# Nanobody variants against an archaeal phosphotyrosine phosphatase domain protein

The target was an archaeal protein containing a phosphotyrosine protein phosphatase I domain. Its site combined a polar, arginine-rich region with a neighboring hydrophobic patch.

Target sequence: MKKRKKVLCVCAQGLNRSRYMAKYLKNKGYNTQYGGATIEAPNPIYQKNIEWADVIVVVRKRLVPIMRERFNIKRKKLIVLDVSDSPLTLFLENRKLHFLDYIHFQEKWTYPQLRKAIENYLPL

Starting nanobody (VHH) sequence: QVQLVESGGGLVQAGGSLRLSCAASGFTVSRKNSGWYRQAPGKQRELVAAILYGGETNYADFVKGRFTISRGNAKNTVYLQMNSLSVEDTAVYYCRTDKDDGGDDDLGLYWGQGTQVTVSS

Backbone model:
């Protein structure tokens, strides 16, 4: 059996998308950690998380330059998803989703989009 | 304390104009997605216009050409310029701003309390 890859999941704040992605990949048999990339993130990542990881999954493209400025990523494999958790990005589609509270919007849209986006990279 | 406060509503004759303002305090709007919604009596709240963190704007089909969303970063305010108003535009208008920079809403969103727009024929 192959060794279980160590996967670091990264979003802006470390509270939603990265946590969900880490849980999803853990259920698929990976060893996961998660956190936020921004300076003021309530649940930040640290350099030790970068060094721990075999693969880093980043939920937004805009976070990559932020991470490279703050951390030494070297040659770590980055998988870049571009999944926003904001209904405003859906302006002309799925307009009924705008009326969901935050948690239900994540369950009905954001989490399915994260699963769909990472599927193209499985197995990691 | 974090607040969004809408203003600029009121009574206007059909064909007239109003400029709505959404002043933010306790956070900055400059790199966040913002939008205007409206709710007419007995109807669901609907998206009117959005301005994304990168400056791209989008409008509902029914308001294109009449309304303009903009952001005044120096005044920390999001605007909706409303021209050629008709009775169908009568509604409470709500401002919304995502909490996180760069088009993310990681912790949810901010809503204003609303401002009434009434268009008389």
């Amino acid at each position: 059996m192959k060794k279980r890859k160590k996967v670091l999941c990264v979003c802006a704040q470390g509270l939603n998308r990265s946590r969900y992605m880490a849980k999803y990949l853990k259920n698929k048999g990976y060893n996961t950690q998660y956190g936020g990339a921004t300076i003021e993130a309530p649940n930040p990542i640290y350099q030790k998380n970068i060094e721990w990881a075999d693969v880093i999954v980043v939920v937004r493209k805009r976070l990559v330059p932020i991470m490279r400025e703050r951390f030494n990523i070297k040659r770590k494999k980055l998988i870049v998803l571009d999944v926003s958790d904001s209904p405003l990005t859906l302006f002309l589609e799925n307009r009924k989703l705008h009326f969901l509270d935050y948690i239900h919007f994540q369950e009905k849209w954001t989490y399915p989009q994260l699963r769909k986006a990472i599927e193209n990279y499985l197995p990691l | 304390q974090v607040q969004l406060v809408e203003s600029g509503g009121g009574l206007v004759q059909a064909g007239g104009s109003l400029r709505l303002s959404c002043a933010a305090s306790g956070f900055t709007v400059s790199r966040k997605n913002s939008g205007w919604y409206r709710q007419a009596p007995g109807k669901q709240r609907e998206l009117v216009a959005a301005i994304l963190y990168g400056g791209e704007t989008n409008y509902a089909d029914f308001v294109k050409g009449r309304f303009t969303i903009s952001r005044g970063n120096a005044k920390n305010t999001v605007y909706l310029q409303m021209n050629s108003l008709s009775v169908e535009d009568t509604a409470v208008y709500y401002c919304r701003t995502d909490k996180d920079d760069g088009g993310d809403d990681d912790l949810g969103l901010y809503w204003g309390q609303g401002t009434q727009v009434t268009v008389s024929s």

Numbering is sequential along each chain and follows no antibody scheme. All structures were modeled, so every effect on binding is a prediction and not a measurement.

In the starting model, the binder's acidic CDR3 lay across the polar region, which included target Q13, R17, R60, R62 and D85. Binder residues from the framework, CDR1, CDR2 and the base of CDR3 covered the patch formed by target L88, F91, H98 and F99. This design served as the first running best.

## 1. D106F

Given D106F, the mutant was expected to fall short of the running best in binding the target. In CDR3, D106 had hydrogen-bonded to the backbone of target Q13, while its own backbone bonded to target D85 and Y102. The mutant could not be placed reliably. Phenylalanine removed a negative charge near target D85, but losing a small polar side chain probably cost more.

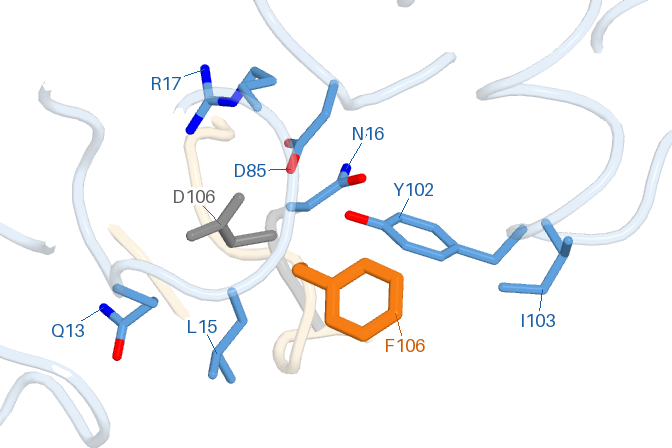
D106F is shown with the old side chain in gray, the new one in orange, and target residues including Q13, R17, D85 and Y102 in blue. Each close-up shows one of several predicted models, with close polar atoms joined by dashes; the text follows the consensus of the predictions, so the two can differ.

## 2. N58Y

With N58Y, the binder was predicted to bind less strongly than the running best. N58 in CDR2 had rested against target F91. Tyrosine could in principle stack with that ring, but no dependable binding pose emerged, suggesting too little room for an aromatic side chain.

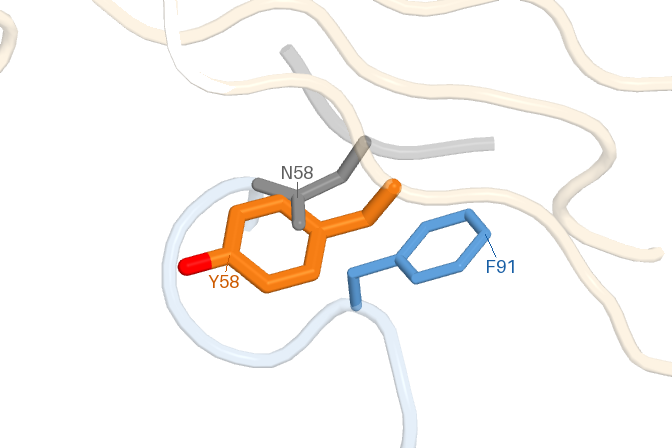
N58Y is shown beside target F91.

## 3. L52F

Judged against the running best, the L52F mutant's predicted hold on the target was looser. L52 in CDR2 had only grazed target L88, and the mutant's position on the target was uncertain. So marginal a contact did not explain the loss.

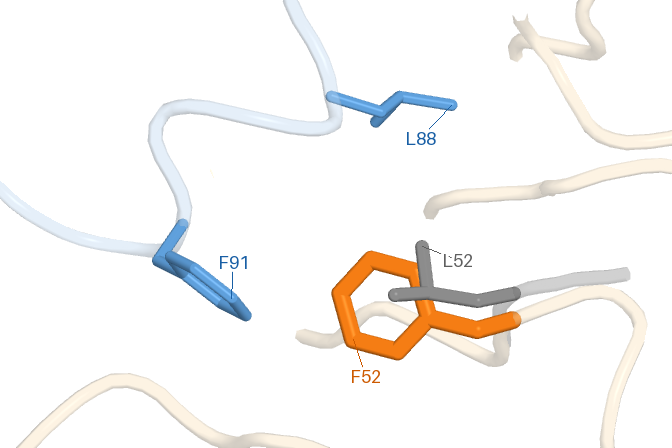
L52F is shown with target L88 and F91.

## 4. N58F

The N58F mutant was expected to trail the running best in binding. Phenylalanine replaced the CDR2 asparagine that lay against target F91, and the modeled complex became unreliable. Since tyrosine had also fared worse, the likely problem was the bulky ring they share and not the hydroxyl.

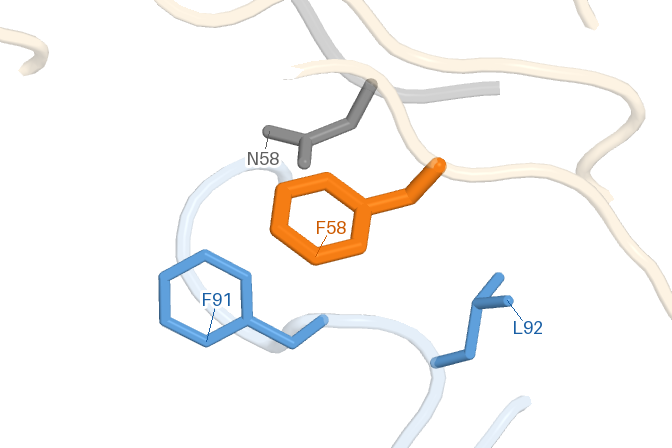
N58F is shown with target F91 and L92.

## 5. L107F

With L107F, the binder was predicted to bind about as strongly as the running best. This CDR3 side chain exchanged contact with target L15 for contact with target Y102, and binder W111 reached target F99. Binder D106 lost its backbone hydrogen bond to target D85, along with the close approach of their like charges. Gains and losses apparently canceled, and the mutation was not kept.

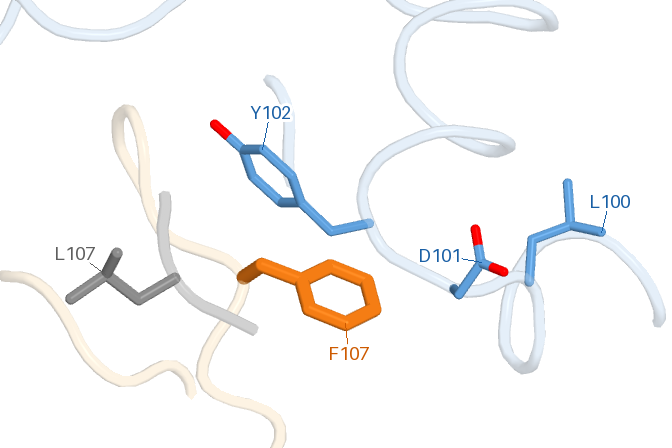
L107F is shown near target L100, D101 and Y102, with the old binder laid onto the new pose.

## 6. G35M

Compared with the running best, G35M gave a looser modeled hold. G35 in CDR1 had made only glancing contact with target L88. Methionine is a plausible partner for leucine, but the mutant had no well-defined placement, perhaps because the side chain was too long for the space.

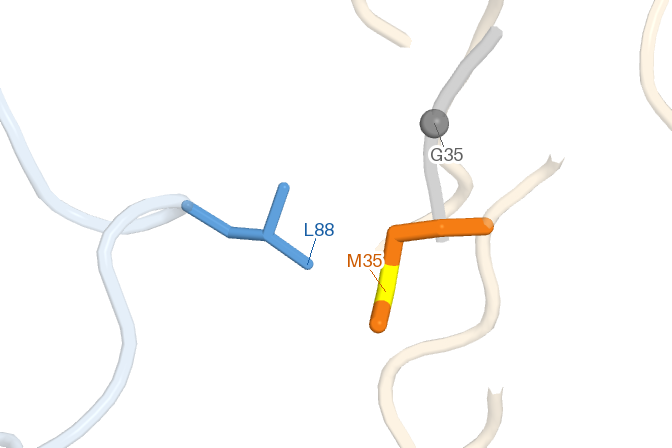
G35M is shown beside target L88.

## 7. A50F

Given A50F, binding was expected to fall below that of the running best. The methyl group of A50 in CDR2 had sat against target F91. With phenylalanine, no trustworthy complex was obtained. As at binder position 58, an added ring probably crowded a surface that a small residue already fitted.

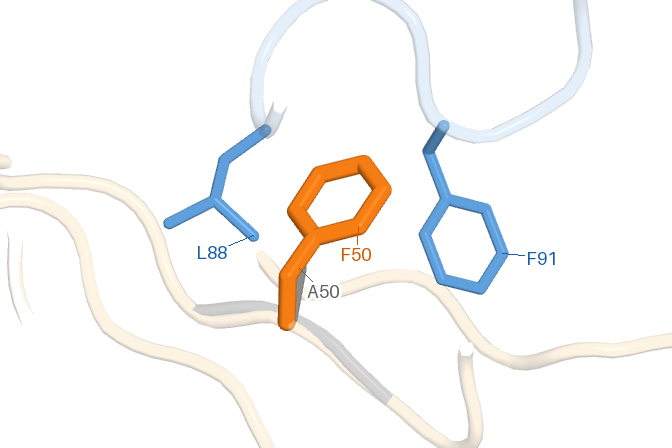
A50F is shown with target L88 and F91, with the mutant laid onto the earlier design's pose.

## 8. G35D

With G35D, the binder was predicted to bind more strongly, and this mutant became the running best. D35 in CDR1 pressed against target L88, which glycine had scarcely reached. Binder L109 also met target L88, and binder L47 and R96 gained contact with target F99. Binder Y37 lost its contact with target L88 and its hydrogen bond to target H98, while binder D104 no longer sat close to the like charge of target D85.

Since methionine had fared worse here, hydrophobic bulk was an unlikely explanation. The shorter aspartate may have fitted the gap and helped neighboring side chains settle against the patch.

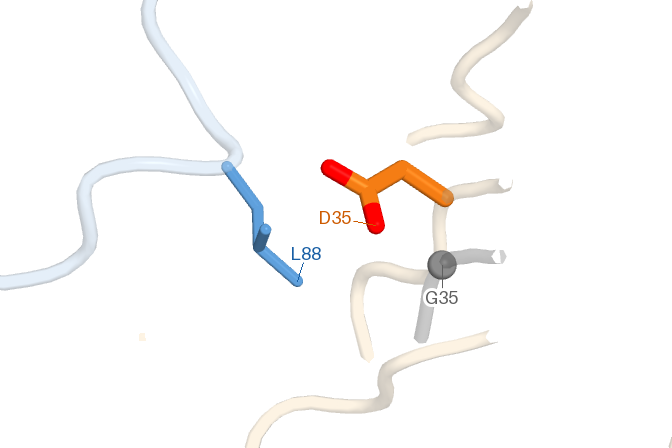
G35D is shown beside target L88.

## 9. S34G

Judged against the running best, which now carried G35D, the S34G mutant's predicted hold was far looser. S34 in CDR1 had only brushed target L88, too little to explain such a loss, and the mutant could not be positioned with confidence. Glycine may have made the backbone too flexible between binder N33 and D35, both partners of target L88.

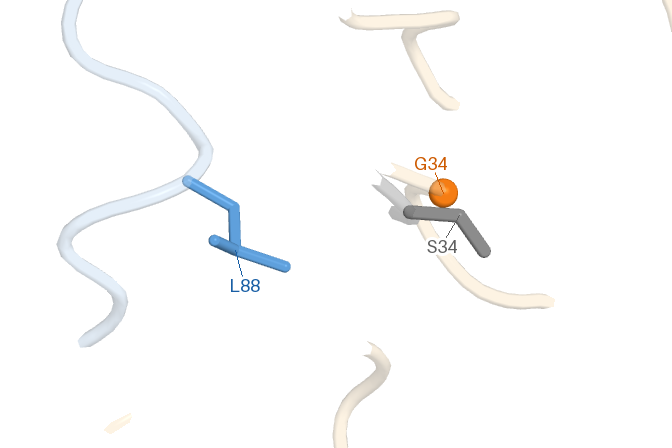
S34G is shown near target L88, with the mutant laid onto the earlier design's pose.

## 10. L107I

Given L107I, the mutant was expected to roughly equal the running best in binding. By this stage, L107 in CDR3 only skimmed target Y102. Isoleucine made similarly faint contacts with target Q13, L15 and Y102. Neither aliphatic side chain seemed to contribute much, and leucine stayed.

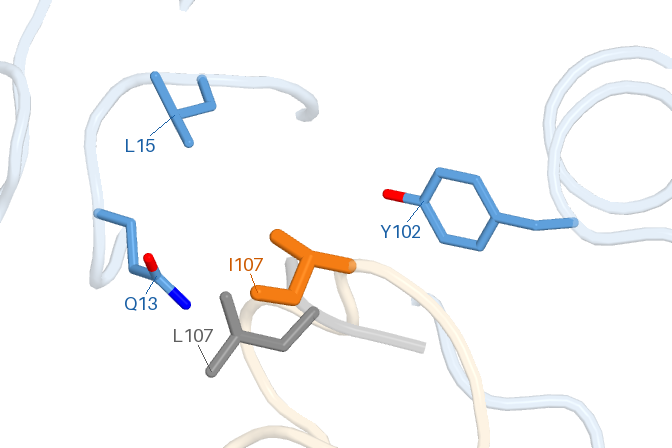
L107I is shown with target Q13, L15 and Y102.

## 11. D98N

With D98N, the binder was predicted to bind less strongly than the running best. The new CDR3 asparagine kept the hydrogen bond to target S86 but lost contact with target L88. Further along the loop, binder D104 lost its packing against target R62 and approached the like charge of target D85, while binder D105 shifted from target Q13 to target D85 and S86. The carboxylate may have accepted a stronger hydrogen bond or held the loop in a better position.

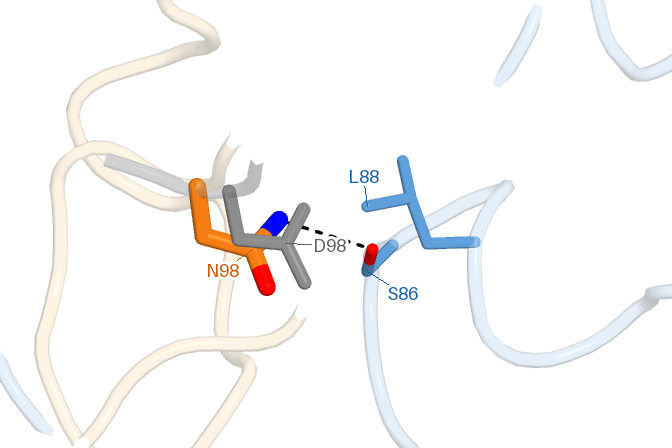
D98N is shown with target S86 and L88.

## 12. R96A

Compared with the running best, the R96A mutant's modeled hold was far looser. At the base of CDR3, R96 had hydrogen-bonded to the backbone of target H98 and lain against target F99. Alanine has neither the reach nor a side-chain donor for those interactions, which may be why no reliable pose remained.

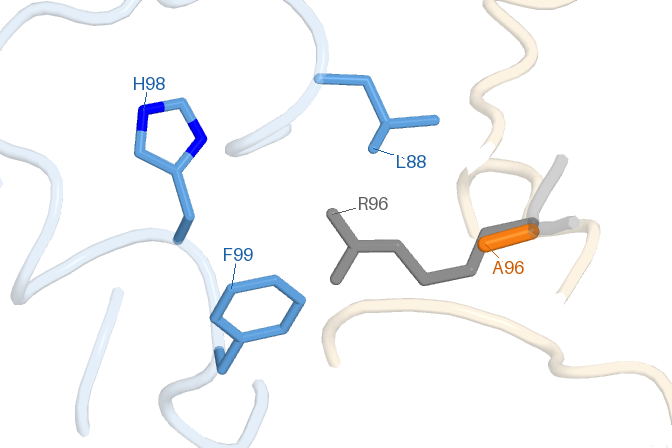
R96A is shown with target L88, H98 and F99, with the mutant laid onto the earlier design's pose.

## 13. R96L

Given R96L, the mutant was expected to fall far short of the running best in binding. Leucine offered more hydrophobic surface for target F99 than alanine had, but its side chain could not bond to the backbone of target H98, and the placement was again uncertain. Together, the two mutants suggested that this position needed arginine's length and its charged, hydrogen-bonding tip.

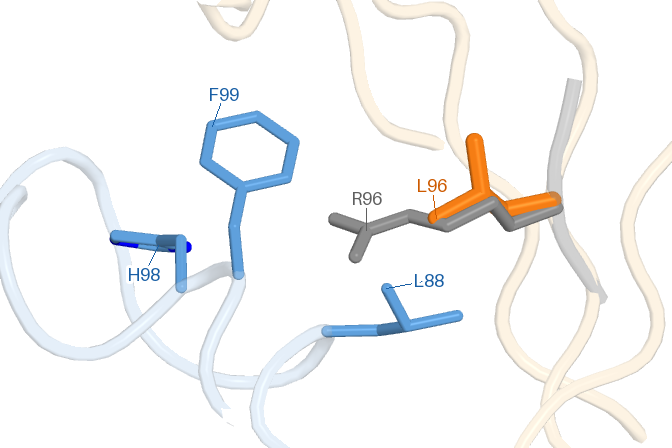
R96L is shown with target L88, H98 and F99, with the mutant laid onto the earlier design's pose.

## 14. L107R

With L107R, the binder was predicted to bind more strongly, and the mutation joined G35D in the running best. Where leucine had only skimmed target Y102, arginine lay against target L15. Binder D100 gained contact with target Q13, and binder D105 left that residue and hydrogen-bonded to the backbone of target S86. Binder D104 lost packing against target R62 and moved near target D85.

Phenylalanine and isoleucine had made little difference here, so charge was a plausible cause. A positive residue may have steadied the very acidic CDR3.

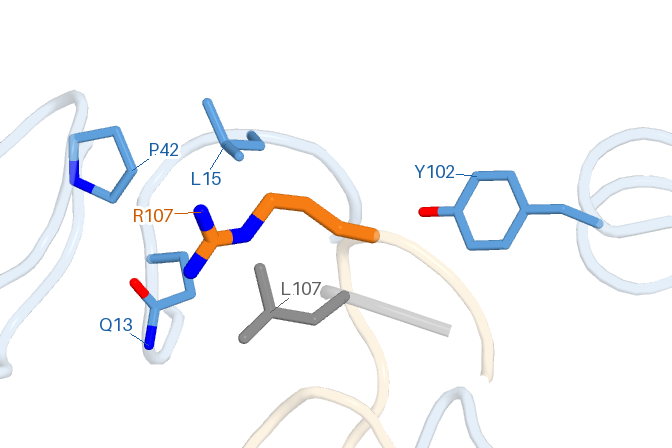
L107R is shown with target Q13, L15, P42 and Y102.

## 15. D105S

Judged against the running best, the D105S mutant's predicted hold was firmer, and the mutation was carried forward with G35D and L107R. D105 in CDR3 had placed a negative charge close to target D85. Serine removed that charge while keeping the backbone hydrogen bond to target D85 and the contact with target S86.

The hydrogen bond to the backbone of target S86 was lost, as were the contacts of binder D100 with target Q13 and binder R107 with target L15. Relief of repulsion probably outweighed these losses.

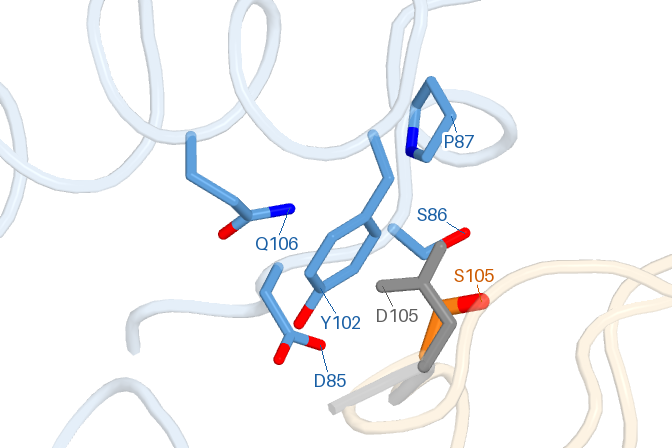
D105S is shown with target residues including D85, S86 and P87.

## 16. D100Y

Given D100Y, the mutant was expected to roughly match the running best in binding. D100 in CDR3 had hardly reached target Q13, whereas tyrosine lay against target A12 and Q13. Binder S105 also gained packing against target D85. However, binder D101 lost its backbone hydrogen bond to target R62, and binder D106 lost its bond to the backbone of target Q13. The added packing seemed only to offset the lost bonds, and the mutation was not kept.

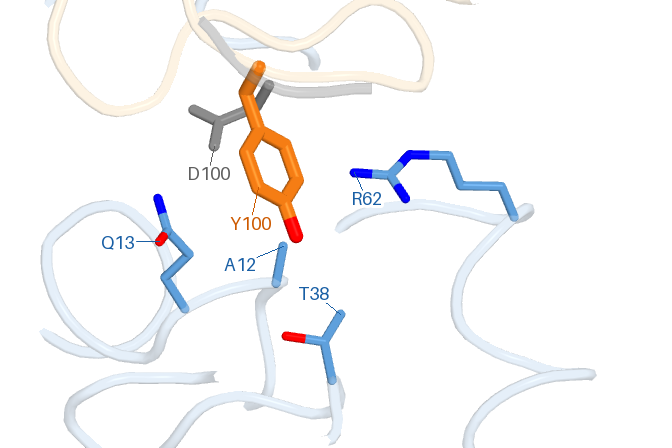
D100Y is shown with target A12, Q13, T38 and R62.

## 17. D101E

With D101E, the binder was predicted to bind about as strongly as the running best. This CDR3 residue bonded to target R62 through its backbone both before and after, which probably made side-chain length unimportant. Binder D106 lost its hydrogen bond to the backbone of target Q13 at no evident cost. Aspartate was retained.

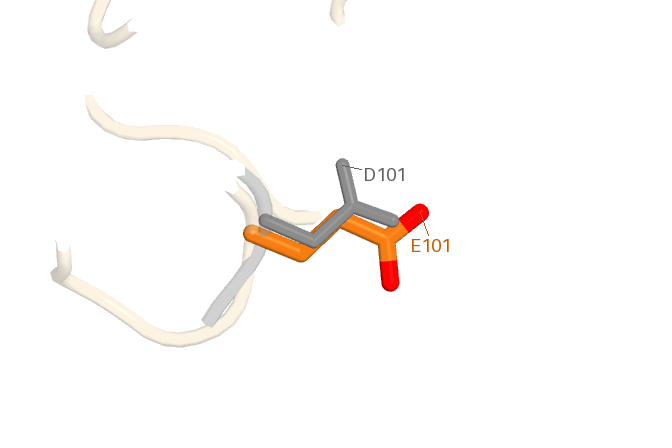
D101E is shown with no target residue close enough to be drawn.

## The overall best design and what the target wants

The best design carried G35D+L107R+D105S. It was predicted to bind far better than the start, and its interface was modeled with confidence.

Final sequence: QVQLVESGGGLVQAGGSLRLSCAASGFTVSRKNSDWYRQAPGKQRELVAAILYGGETNYADFVKGRFTISRGNAKNTVYLQMNSLSVEDTAVYYCRTDKDDGGDSDRGLYWGQGTQVTVSS

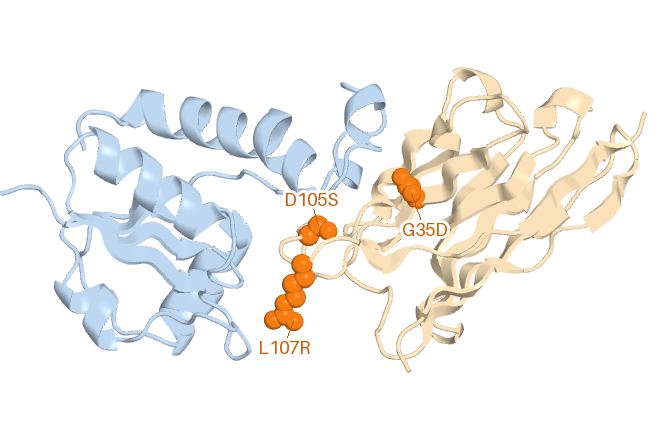
The whole final complex is shown with the target in pale blue, the binder in pale orange, and the side chains of G35D+L107R+D105S as orange spheres.

On the hydrophobic patch, the predictions favored a close fit over added bulk. Binder N33, D35, D98 and L109 surrounded target L88, binder L47, A50 and N58 met target F91, and binder Y37, R45 and L47 covered target F99. Arginine was strongly preferred at binder position 96, where it bonded to the backbone of target H98 and lay against target F99. Aspartate was the favored residue at binder positions 35 and 98.

In the polar region, the predictions favored carefully placed charge. Binder D104 formed salt bridges with target R17, R60 and R62, and binder D106 with target R17, while the CDR3 backbone from D101 to G103 supplied hydrogen bonds. Binder position 105, beside target D85, did better with a small neutral serine. Position 107 did best with arginine, which in the final model hydrogen-bonded to target Q13 and touched target P42. Binder positions 100 and 101 tolerated the mutations tried.

The binder changes that the predictions disfavored were aromatic rings at 50, 52, 58 and 106, methionine at 35, asparagine at 98 and, above all, glycine at 34 or a shorter nonpolar side chain in place of R96.